Target, an anti-sigma factor antagonist from Bacteroidota (possibly a single domain): MDYSSKIDSGALILSLQGNLIGEEVGVALLKEADQAIGEGIKYCIIDINEVKYINSSGIGVLITILTKFRNQSGEVCIVNPSEHVKKLLIITKLNAIFNIESTVAEAILKLKS

Starting antibody Fv: VH: QVQLVQSGAEVKKPGSSVKVSCKASGGTFGKYLIHWVRQAPGQGLEWMGGIIPQVDMLDYNQRFKGRVTITADESTSTAYMELSSLRSEDTAVYYCAREIDVRGLLWVLAYWGQGTLVTVSS VL: DIVMTQTPLSLSVTPGQPASISCRSSQSLLHIFGKYLLHWYLQKPGQSPQLLIYFNSKRFSGVPDRFSGSGSGTDFTLKISRVEAEDVGVYYCMQSYQGPITFGQGTKLEIK

In silico complex, binder last:
């Protein structure tokens, strides 16, 4: 699994690709979150448009990122889940705790409103 | 009432494979994570992996290094665990278990099958 | 992997007396739902494990109120207020905070 990160419009944007199942990439993503929080960033957008598959370890990483930002009075938005991932989020009832938007632009507007 | 019934005991040679079945009844199959846990003689419990059948979400313990394959058949309400390249240290009782709650993948293993003894010997 | 450490590994208890089993995790098990993802199981001789306590303190259906769980952070305790003959077996703590799911080594409870 690969990822990229950037700060845009006051939010950390994490763009994930491939299978969200690896613990090494999970550690890297958590480090990105910690660094952004240390710089005063309160919002995170996790773009999963290119995520083909996700398991419970991958969901655990997303939940940990959410926890880190909410502990700083911030928030996280999930963007572009595939229909398969969307169904998974509904079945696991995680759609009730994540903000889910269709695009990064919509996520930025929601998080900064 | 949720019930999990597993296939019978097996005796296997080293290097072969075993496939254990777990048939669920008394509840909705497919939405709940079905786990596999093993217990070697005189030892503790070791989680192997799990599946949410309806979305084919799979989790594996990396300790098994791709030797374990977990599948499910919704039409028969049956989950399967296949362990390949068997070794003598794979001798254990293999359990399936279903979680109590799917919310947030909290993995409370509430309902257990009766166990399947797999013996690996020359 | 999260390491779960149980103490004692065995204990022998006179019927009617209390018993206490400790479980320590290598990291905090507090989840964002405000719950500790720490659970207790009993495996009676010749049987499958059965759930006793989940989320640290909630008794599963049918579990007697003499069983209770407590603790926080990384330190958790299962207590049996009055041990009965049917309580014989091996007790396991389990974490579900982070995959892989891991269990403690087990605590064998016997009747004197």
């Amino acid at each position: 699994m690969d990822y990229s990160s950037k700060i845009d419009s006051g939010a950390l944007i994490l763009s994930l690709q491939g299978n969200l199942i690896g613990e090494e990439v999970g550690v890297a993503l958590l480090k990105e979150a910690d660094q952004a929080i240390g710089e005063g960033i309160k919002y995170c957008i996790i773009d999963i448009n290119e995520v083909k598959y996700i398991n419970s370890s991958g969901i655990g990483v997303l939940i940990t990122i959410l926890t880190k930002f909410r502990n700083q009075s911030g928030e996280v938005c999930i963007v572009n889940p595939s229909e398969h991932v969307k169904k998974l989020l509904i079945i696991t009832k995680l759609n009730a705790i994540f903000n889910i938007e269709s695009t990064v632009a919509e996520a930025i507007l929601k998080l900064k409103s | 009432q949720v019930q999990l019934v597993q296939s019978g005991a097996e005796v296997k040679k080293p290097g072969s494979s075993v496939k254990v079945s777990c048939k669920a009844s008394g509840g909705t199959f497919g939405k709940y994570l079905i786990h596999w846990v093993r217990q070697a003689p005189g030892q503790g419990l070791e989680w192997m992996g799990g599946i949410i059948p309806q979305v084919d979400m799979l989790d594996y313990n990396q300790r098994f290094k791709g030797r374990v394959t977990i599948t499910a058949d919704e039409s028969t309400s049956t989950a399967y665990m296949e362990l390949s390249s068997l070794r003598s240290e794979d001798t254990a009782v293999y359990y399936c278990a279903r979680e109590i709650d799917v919310r947030g993948l909290l993995w409370v293993l509430a309902y257990w099958g009766q166990g399947t003894l797999v013996t690996v010997s020359s | 992997d999260i390491v779960m450490t149980q103490t004692p590994l065995s204990l022998s208890v006179t019927p009617g007396q209390p018993a206490s089993i400790s479980c320590r995790s290598s990291q905090s098990l507090l989840h964002i739902f405000g719950k500790y993802l720490l659970h207790w199981y009993l495996q009676k001789p010749g049987q499958s494990p059965q759930l006793l306590i989940y989320f640290n303190s909630k008794r599963f259906s049918g579990v007697p109120d003499r069983f209770s769980g407590s603790g926080s952070g990384t330190d958790f305790t299962l207590k049996i207020s009055r041990v009965e003959a049917e309580d014989v077996g091996v007790y396991y703590c389990m974490q579900s905070y982070q995959g892989p799911i891991t269990f403690g080594q087990g605590t064998k409870l016997e009747i004197k």

The target site joins a helical stretch from Ser56 to Arg70 with a largely helical region from His84 to Ile97. It offers hydrophobic side chains such as Ile59, Ile63, Leu88 and Ile91, alongside the polar loop residues Glu23, Tyr53, Asn55 and Lys93.

Antibody residues are marked VH or VL and numbered sequentially along each chain; unmarked residues are the target's. All structures are models, and all binding effects are predicted from them rather than measured. The starting Fv is the first working design.

## Trial 1

Problem: What happens with VH Gly104→Asn in CDR-H3 and VL Gly99→His in CDR-L3?

Solution: Computed binding goes down, and the pair is dropped. The glycines only graze Thr92 and Glu23, respectively. The variant cannot be placed reliably, so contacts do not explain the loss.

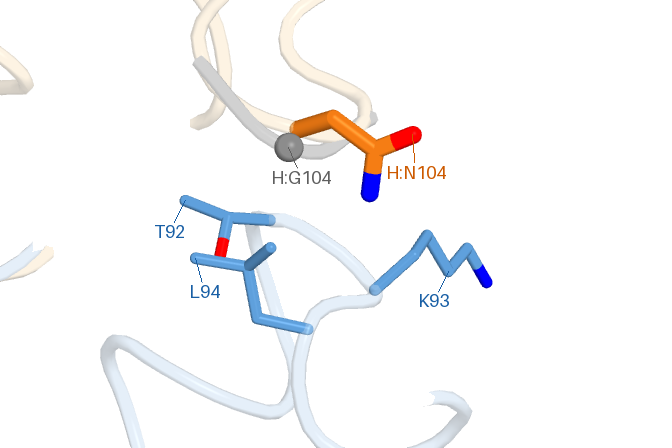
VH Gly104→Asn near Thr92, Lys93 and Leu94, with the old residue gray, the new one orange and the target blue. Here and below, any dashes link polar atoms that lie close in one sampled model; the text goes by what most predictions agree on, which may be fewer bonds.

## Trial 2

Problem: How do VH Asp59→Asn in CDR-H2 and VL Pro100→Leu in CDR-L3 fare?

Solution: The calculation strongly disfavors them. VH Asp59 hydrogen-bonds to Asn55 and Ser56, including the serine's backbone, while VL Pro100 brushes Glu23. A neutral amide may serve that network less well than a carboxylate, but the new contacts are uncertain and either swap could be responsible.

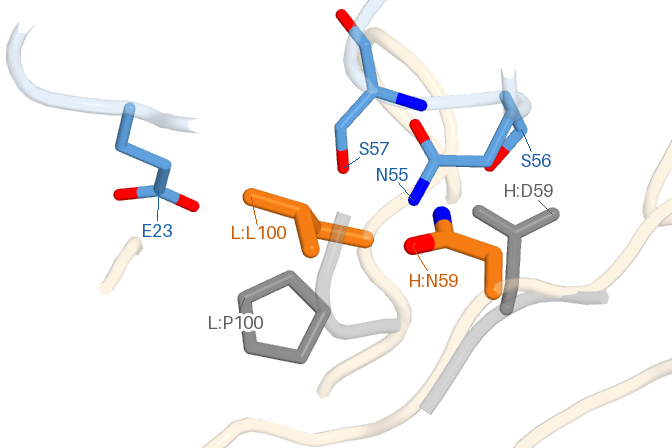
VH Asp59→Asn and VL Pro100→Leu, overlaid on the earlier pose beside Glu23, Asn55, Ser56 and Ser57.

## Trial 3

Problem: What follows from VH Asp56→Gly in CDR-H2 with VH Arg103→Ser in CDR-H3?

Solution: The variant is predicted to bind far worse. VH Asp56 hardly reaches Tyr53, whereas VH Arg103 lies against Lys93. Serine may be too short to replace that packing, and glycine may loosen its loop, though no dependable model confirms either idea.

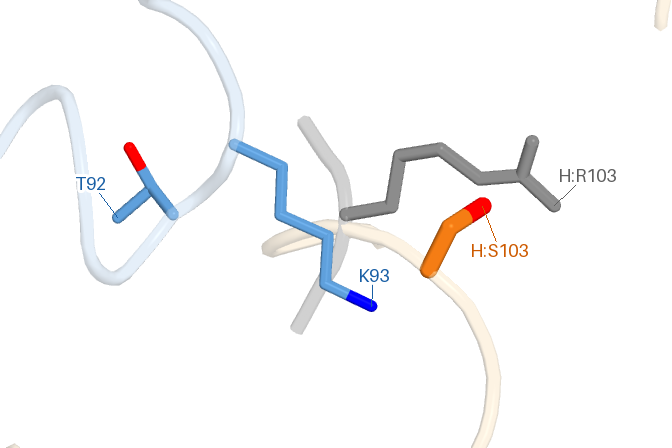
VH Arg103→Ser, overlaid on the earlier pose beside Thr92 and Lys93.

## Trial 4

Problem: Do VH Val55→Ala in CDR-H2 and VL Ile32→Leu in CDR-L1 help or hurt?

Solution: Computed binding falls sharply. VH Val55 rests on Lys87 and Leu88, with a backbone hydrogen bond to His84; VL Ile32 nestles against Ile63, Leu66 and Thr67. Both replacements stay nonpolar, suggesting that size or branching matters at one or both positions, but their placement is unresolved.

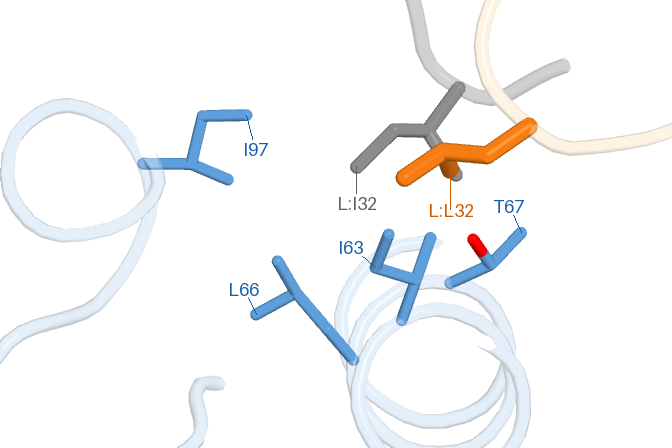
VL Ile32→Leu near Ile63, Leu66, Thr67 and Ile97.

## Trial 5

Problem: What do the neighboring CDR-H2 swaps VH Leu58→Val and VH Asp59→Ser do?

Solution: They are heavily disfavored by the calculation. VH Leu58 hydrogen-bonds to Tyr53 through its backbone, which valine could also do in principle. Suspicion therefore falls on losing the aspartate's bonds to Asn55 and Ser56, although the swaps are not separated and the new geometry is unclear.

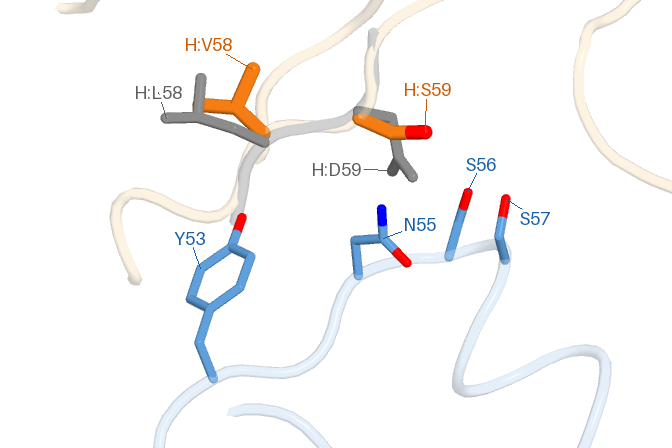
VH Leu58→Val and VH Asp59→Ser, overlaid on the earlier pose beside Tyr53, Asn55, Ser56 and Ser57.

## Trial 6

Problem: How does VH Ile52→Val, in CDR-H2, fare alone?

Solution: It is predicted to bind much worse, and the starting Fv remains the working design. The isoleucine only skims Thr92, and the valine variant has no reliable pose. So faint a contact does not explain the cost of removing one carbon.

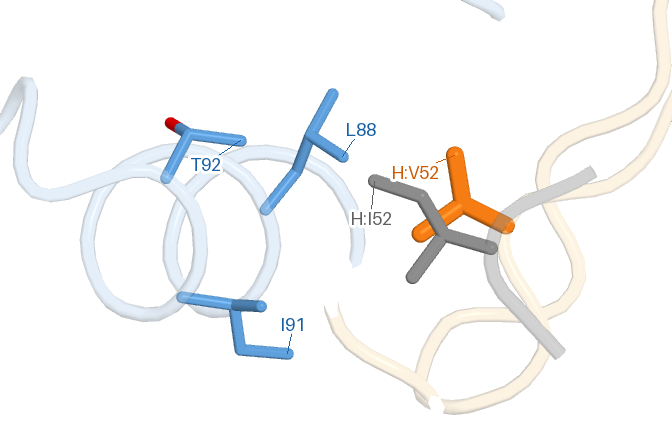
VH Ile52→Val near Leu88, Ile91 and Thr92.

## Trial 7

Problem: What results from pairing VH Val55→Trp with VL Ile32→Asn?

Solution: Computed binding drops steeply. Tryptophan may crowd Lys87 and Leu88 where valine fits, and polar asparagine seems a poor partner for Ile63 and Leu66. Both are inferences from the old contacts, since the new complex is poorly defined.

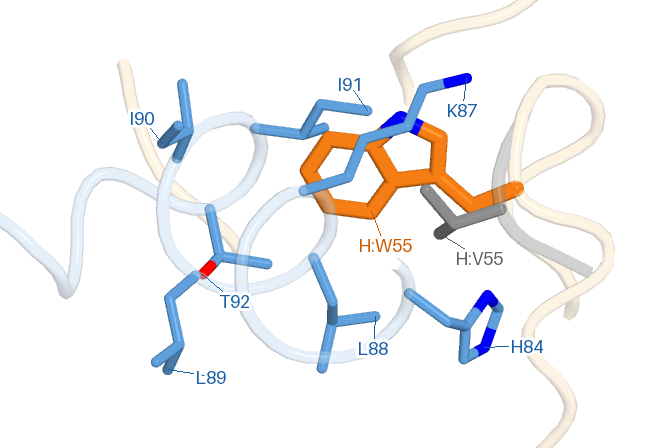
VH Val55→Trp, overlaid on the earlier pose near His84, Lys87, Leu88 and Ile91.

## Trial 8

Problem: How does VH Ile52→Leu fare alone?

Solution: The calculation strongly favors it, and it enters the working design. A light touch on Thr92 gives way to light touches on Leu88 and Ile91. Leucine keeps isoleucine's size but branches farther from the backbone than isoleucine or valine, which may fit this hydrophobic surface better. These marginal contacts alone do not account for so large a gain.

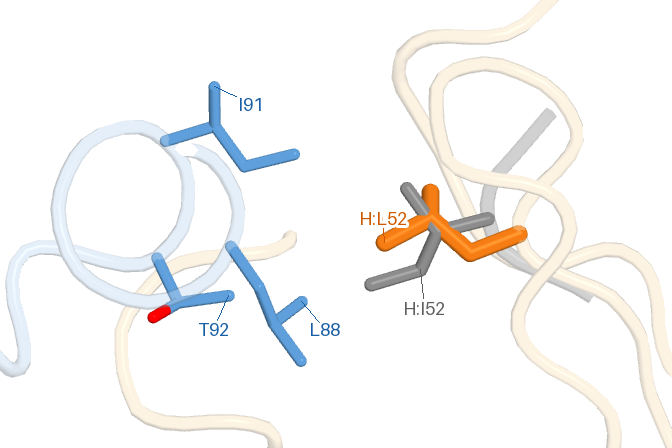
VH Ile52→Leu near Leu88, Ile91 and Thr92.

## Trial 9

Problem: What happens with VH Gly104→Phe in CDR-H3 and VL Phe33→Leu in CDR-L1?

Solution: Computed binding goes up, and both swaps are kept. In the working design, VH Gly104 shares a backbone-to-backbone hydrogen bond with Thr92. Phenylalanine retains it and adds packing against Lys93 and Ile97. VL Leu33 still meets Ile97 but gives up its predecessor's contact with Leu94. The new ring plausibly covers more nonpolar surface, though neither swap can claim the gain alone.

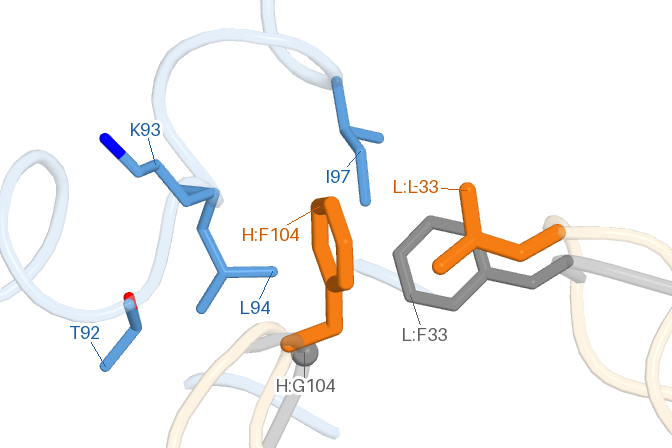
VH Gly104→Phe and VL Phe33→Leu near Thr92, Lys93, Leu94 and Ile97.

## Trial 10

Problem: What does VH Val55→Trp do by itself?

Solution: The variant is predicted to bind far worse and is set aside. Valine sits against Lys87, while the tryptophan variant finds no convincing arrangement. Here the loss belongs to this one swap, suggesting too little room beside the helix for a bulky ring.

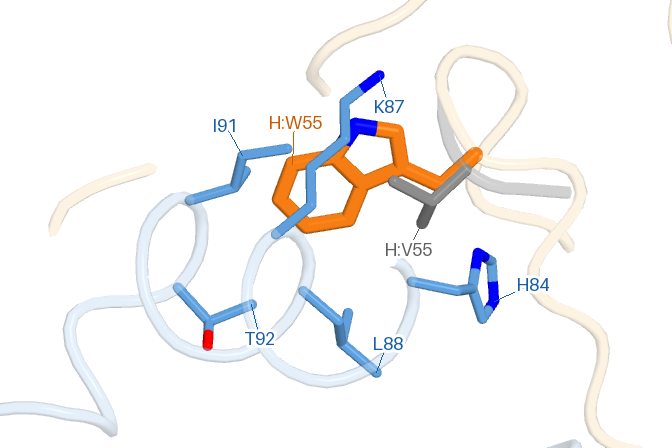
VH Val55→Trp, overlaid on the earlier pose beside His84, Lys87, Leu88, Ile91 and Thr92.

## Trial 11

Problem: Do VH Phe104→Met and VL Leu33→Trp help or hurt?

Solution: The pair is strongly disfavored by the calculation. Both outgoing residues contact Ile97, and the phenylalanine also leans on Lys93. Flexible methionine may replace a flat ring poorly, or tryptophan may overfill the shared space; the model is too uncertain to say.

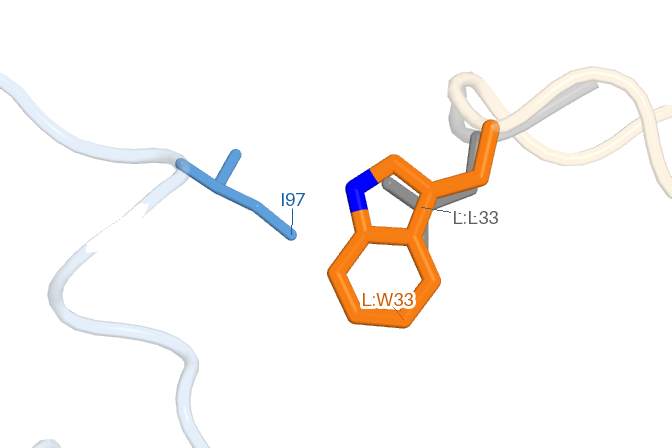
VL Leu33→Trp, overlaid on the earlier pose beside Ile97.

## Trial 12

Problem: What is the effect of VH Phe104→Ile?

Solution: Computed binding goes down sharply, so phenylalanine stays. Isoleucine preserves the Thr92 backbone bond and the packing with Lys93 and Ile97, and even reaches Leu94. Elsewhere VH Val55 gains Leu88, but VH Leu105 loses Leu94 and VL Ile32 loses Ile63. The branched side chain may unsettle its neighbors, so an added local contact need not improve the whole interface.

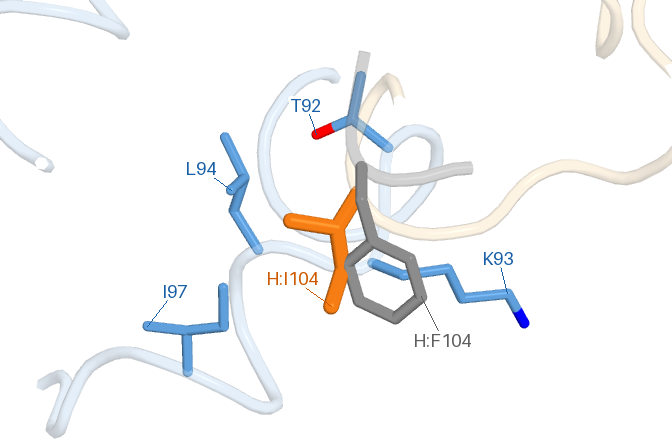
VH Phe104→Ile near Thr92, Lys93, Leu94 and Ile97.

## Trial 13

Problem: What follows from VH Arg103→Gly with VL Leu33→Pro?

Solution: Predicted binding is much worse. The swaps remove side chains that meet Lys93 and Ile97, respectively, and no trustworthy pose emerges. Glycine frees a backbone and proline restricts it, so altered loop shapes may add to any lost packing.

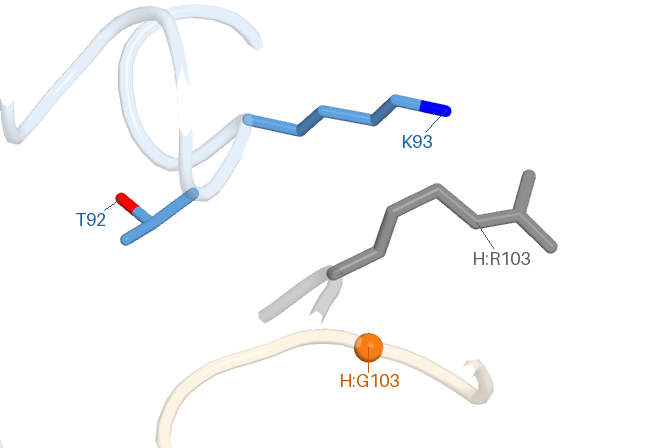
VH Arg103→Gly near Thr92 and Lys93.

## Trial 14

Problem: What is the effect of VH Asp56→Leu in CDR-H2?

Solution: Computed binding is essentially unchanged, and the working design keeps aspartate. Either residue only brushes Tyr53, which probably explains why trading a charge for a hydrophobic group matters so little.

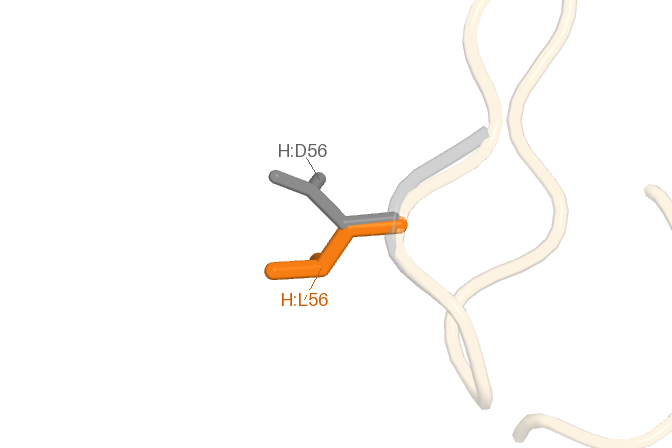
VH Asp56→Leu, with no target residue close enough to draw.

## Trial 15

Problem: How do VH Trp107→Lys in CDR-H3 and VL Gly99→Val in CDR-L3 fare?

Solution: The variant is predicted to bind better and becomes the working design. Where tryptophan presses against Ser56, lysine hydrogen-bonds to it. VL Gly99 has no persistent target contact, whereas valine lightly meets Ser56 and Ser57. A polar partner may suit the serine, and valine may fill a small gap, but their contributions cannot be separated.

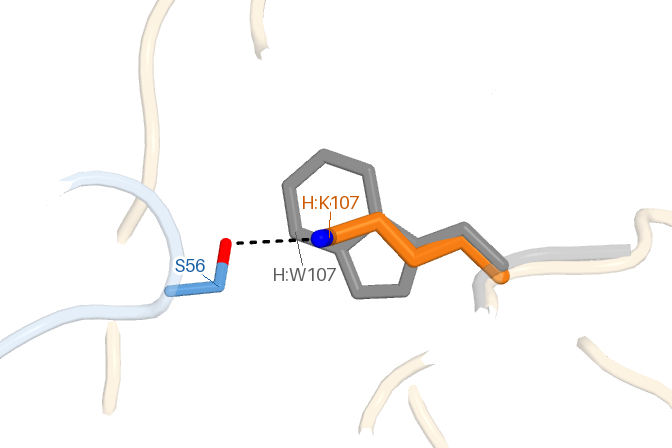
VH Trp107→Lys near Ser56.

## What the target wants

The best design in the series, predicted to bind far better than the start, carries VH Ile52→Leu, VH Gly104→Phe, VH Trp107→Lys, VL Phe33→Leu and VL Gly99→Val.

Its sequence: VH: QVQLVQSGAEVKKPGSSVKVSCKASGGTFGKYLIHWVRQAPGQGLEWMGGILPQVDMLDYNQRFKGRVTITADESTSTAYMELSSLRSEDTAVYYCAREIDVRFLLKVLAYWGQGTLVTVSS VL: DIVMTQTPLSLSVTPGQPASISCRSSQSLLHILGKYLLHWYLQKPGQSPQLLIYFNSKRFSGVPDRFSGSGSGTDFTLKISRVEAEDVGVYYCMQSYQVPITFGQGTKLEIK

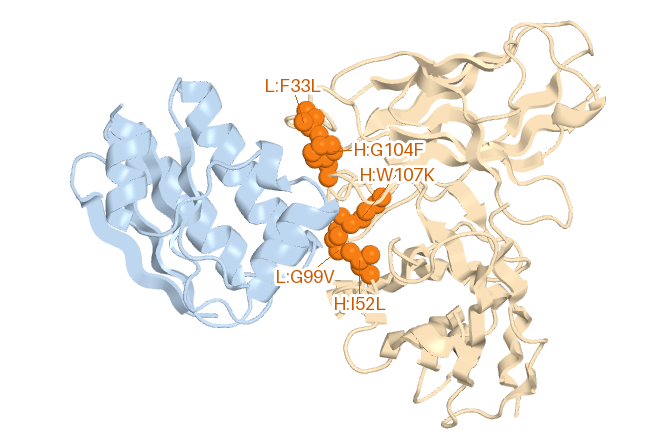
The final complex, with the target pale blue, the antibody pale orange and the changed side chains as orange spheres.

Around Asn55, Ser56 and Ser57, the predictions favor hydrogen-bonding partners. In the confidently modelled final interface, VH Asp59 bonds to each, VH Lys107 to Ser56, and the VH Leu58 backbone to Tyr53 and Asn55. Framework residue VH Lys65 adds a salt bridge to Glu23.

Elsewhere they favor closely fitted nonpolar side chains: VH Leu52, compact VH Val55 against Lys87, and aromatic VH Phe104 against Lys93 and Ile97, with its backbone bonded to Thr92. Long VH Arg103 on Lys93, VL Ile32 on Ile63 and Leu66, and VL Leu33 on Ile97 also appear worth keeping, though that evidence comes from paired swaps. VH Gln54, VH Met57 and VH Leu105 supply further packing but are untested.

The predictions argue against valine at VH 52, tryptophan at VH 55 and isoleucine at VH 104 and, less directly, against replacing VH Asp59. Shape appears to matter as well as hydrophobicity, since even moving a branch point can greatly change computed binding.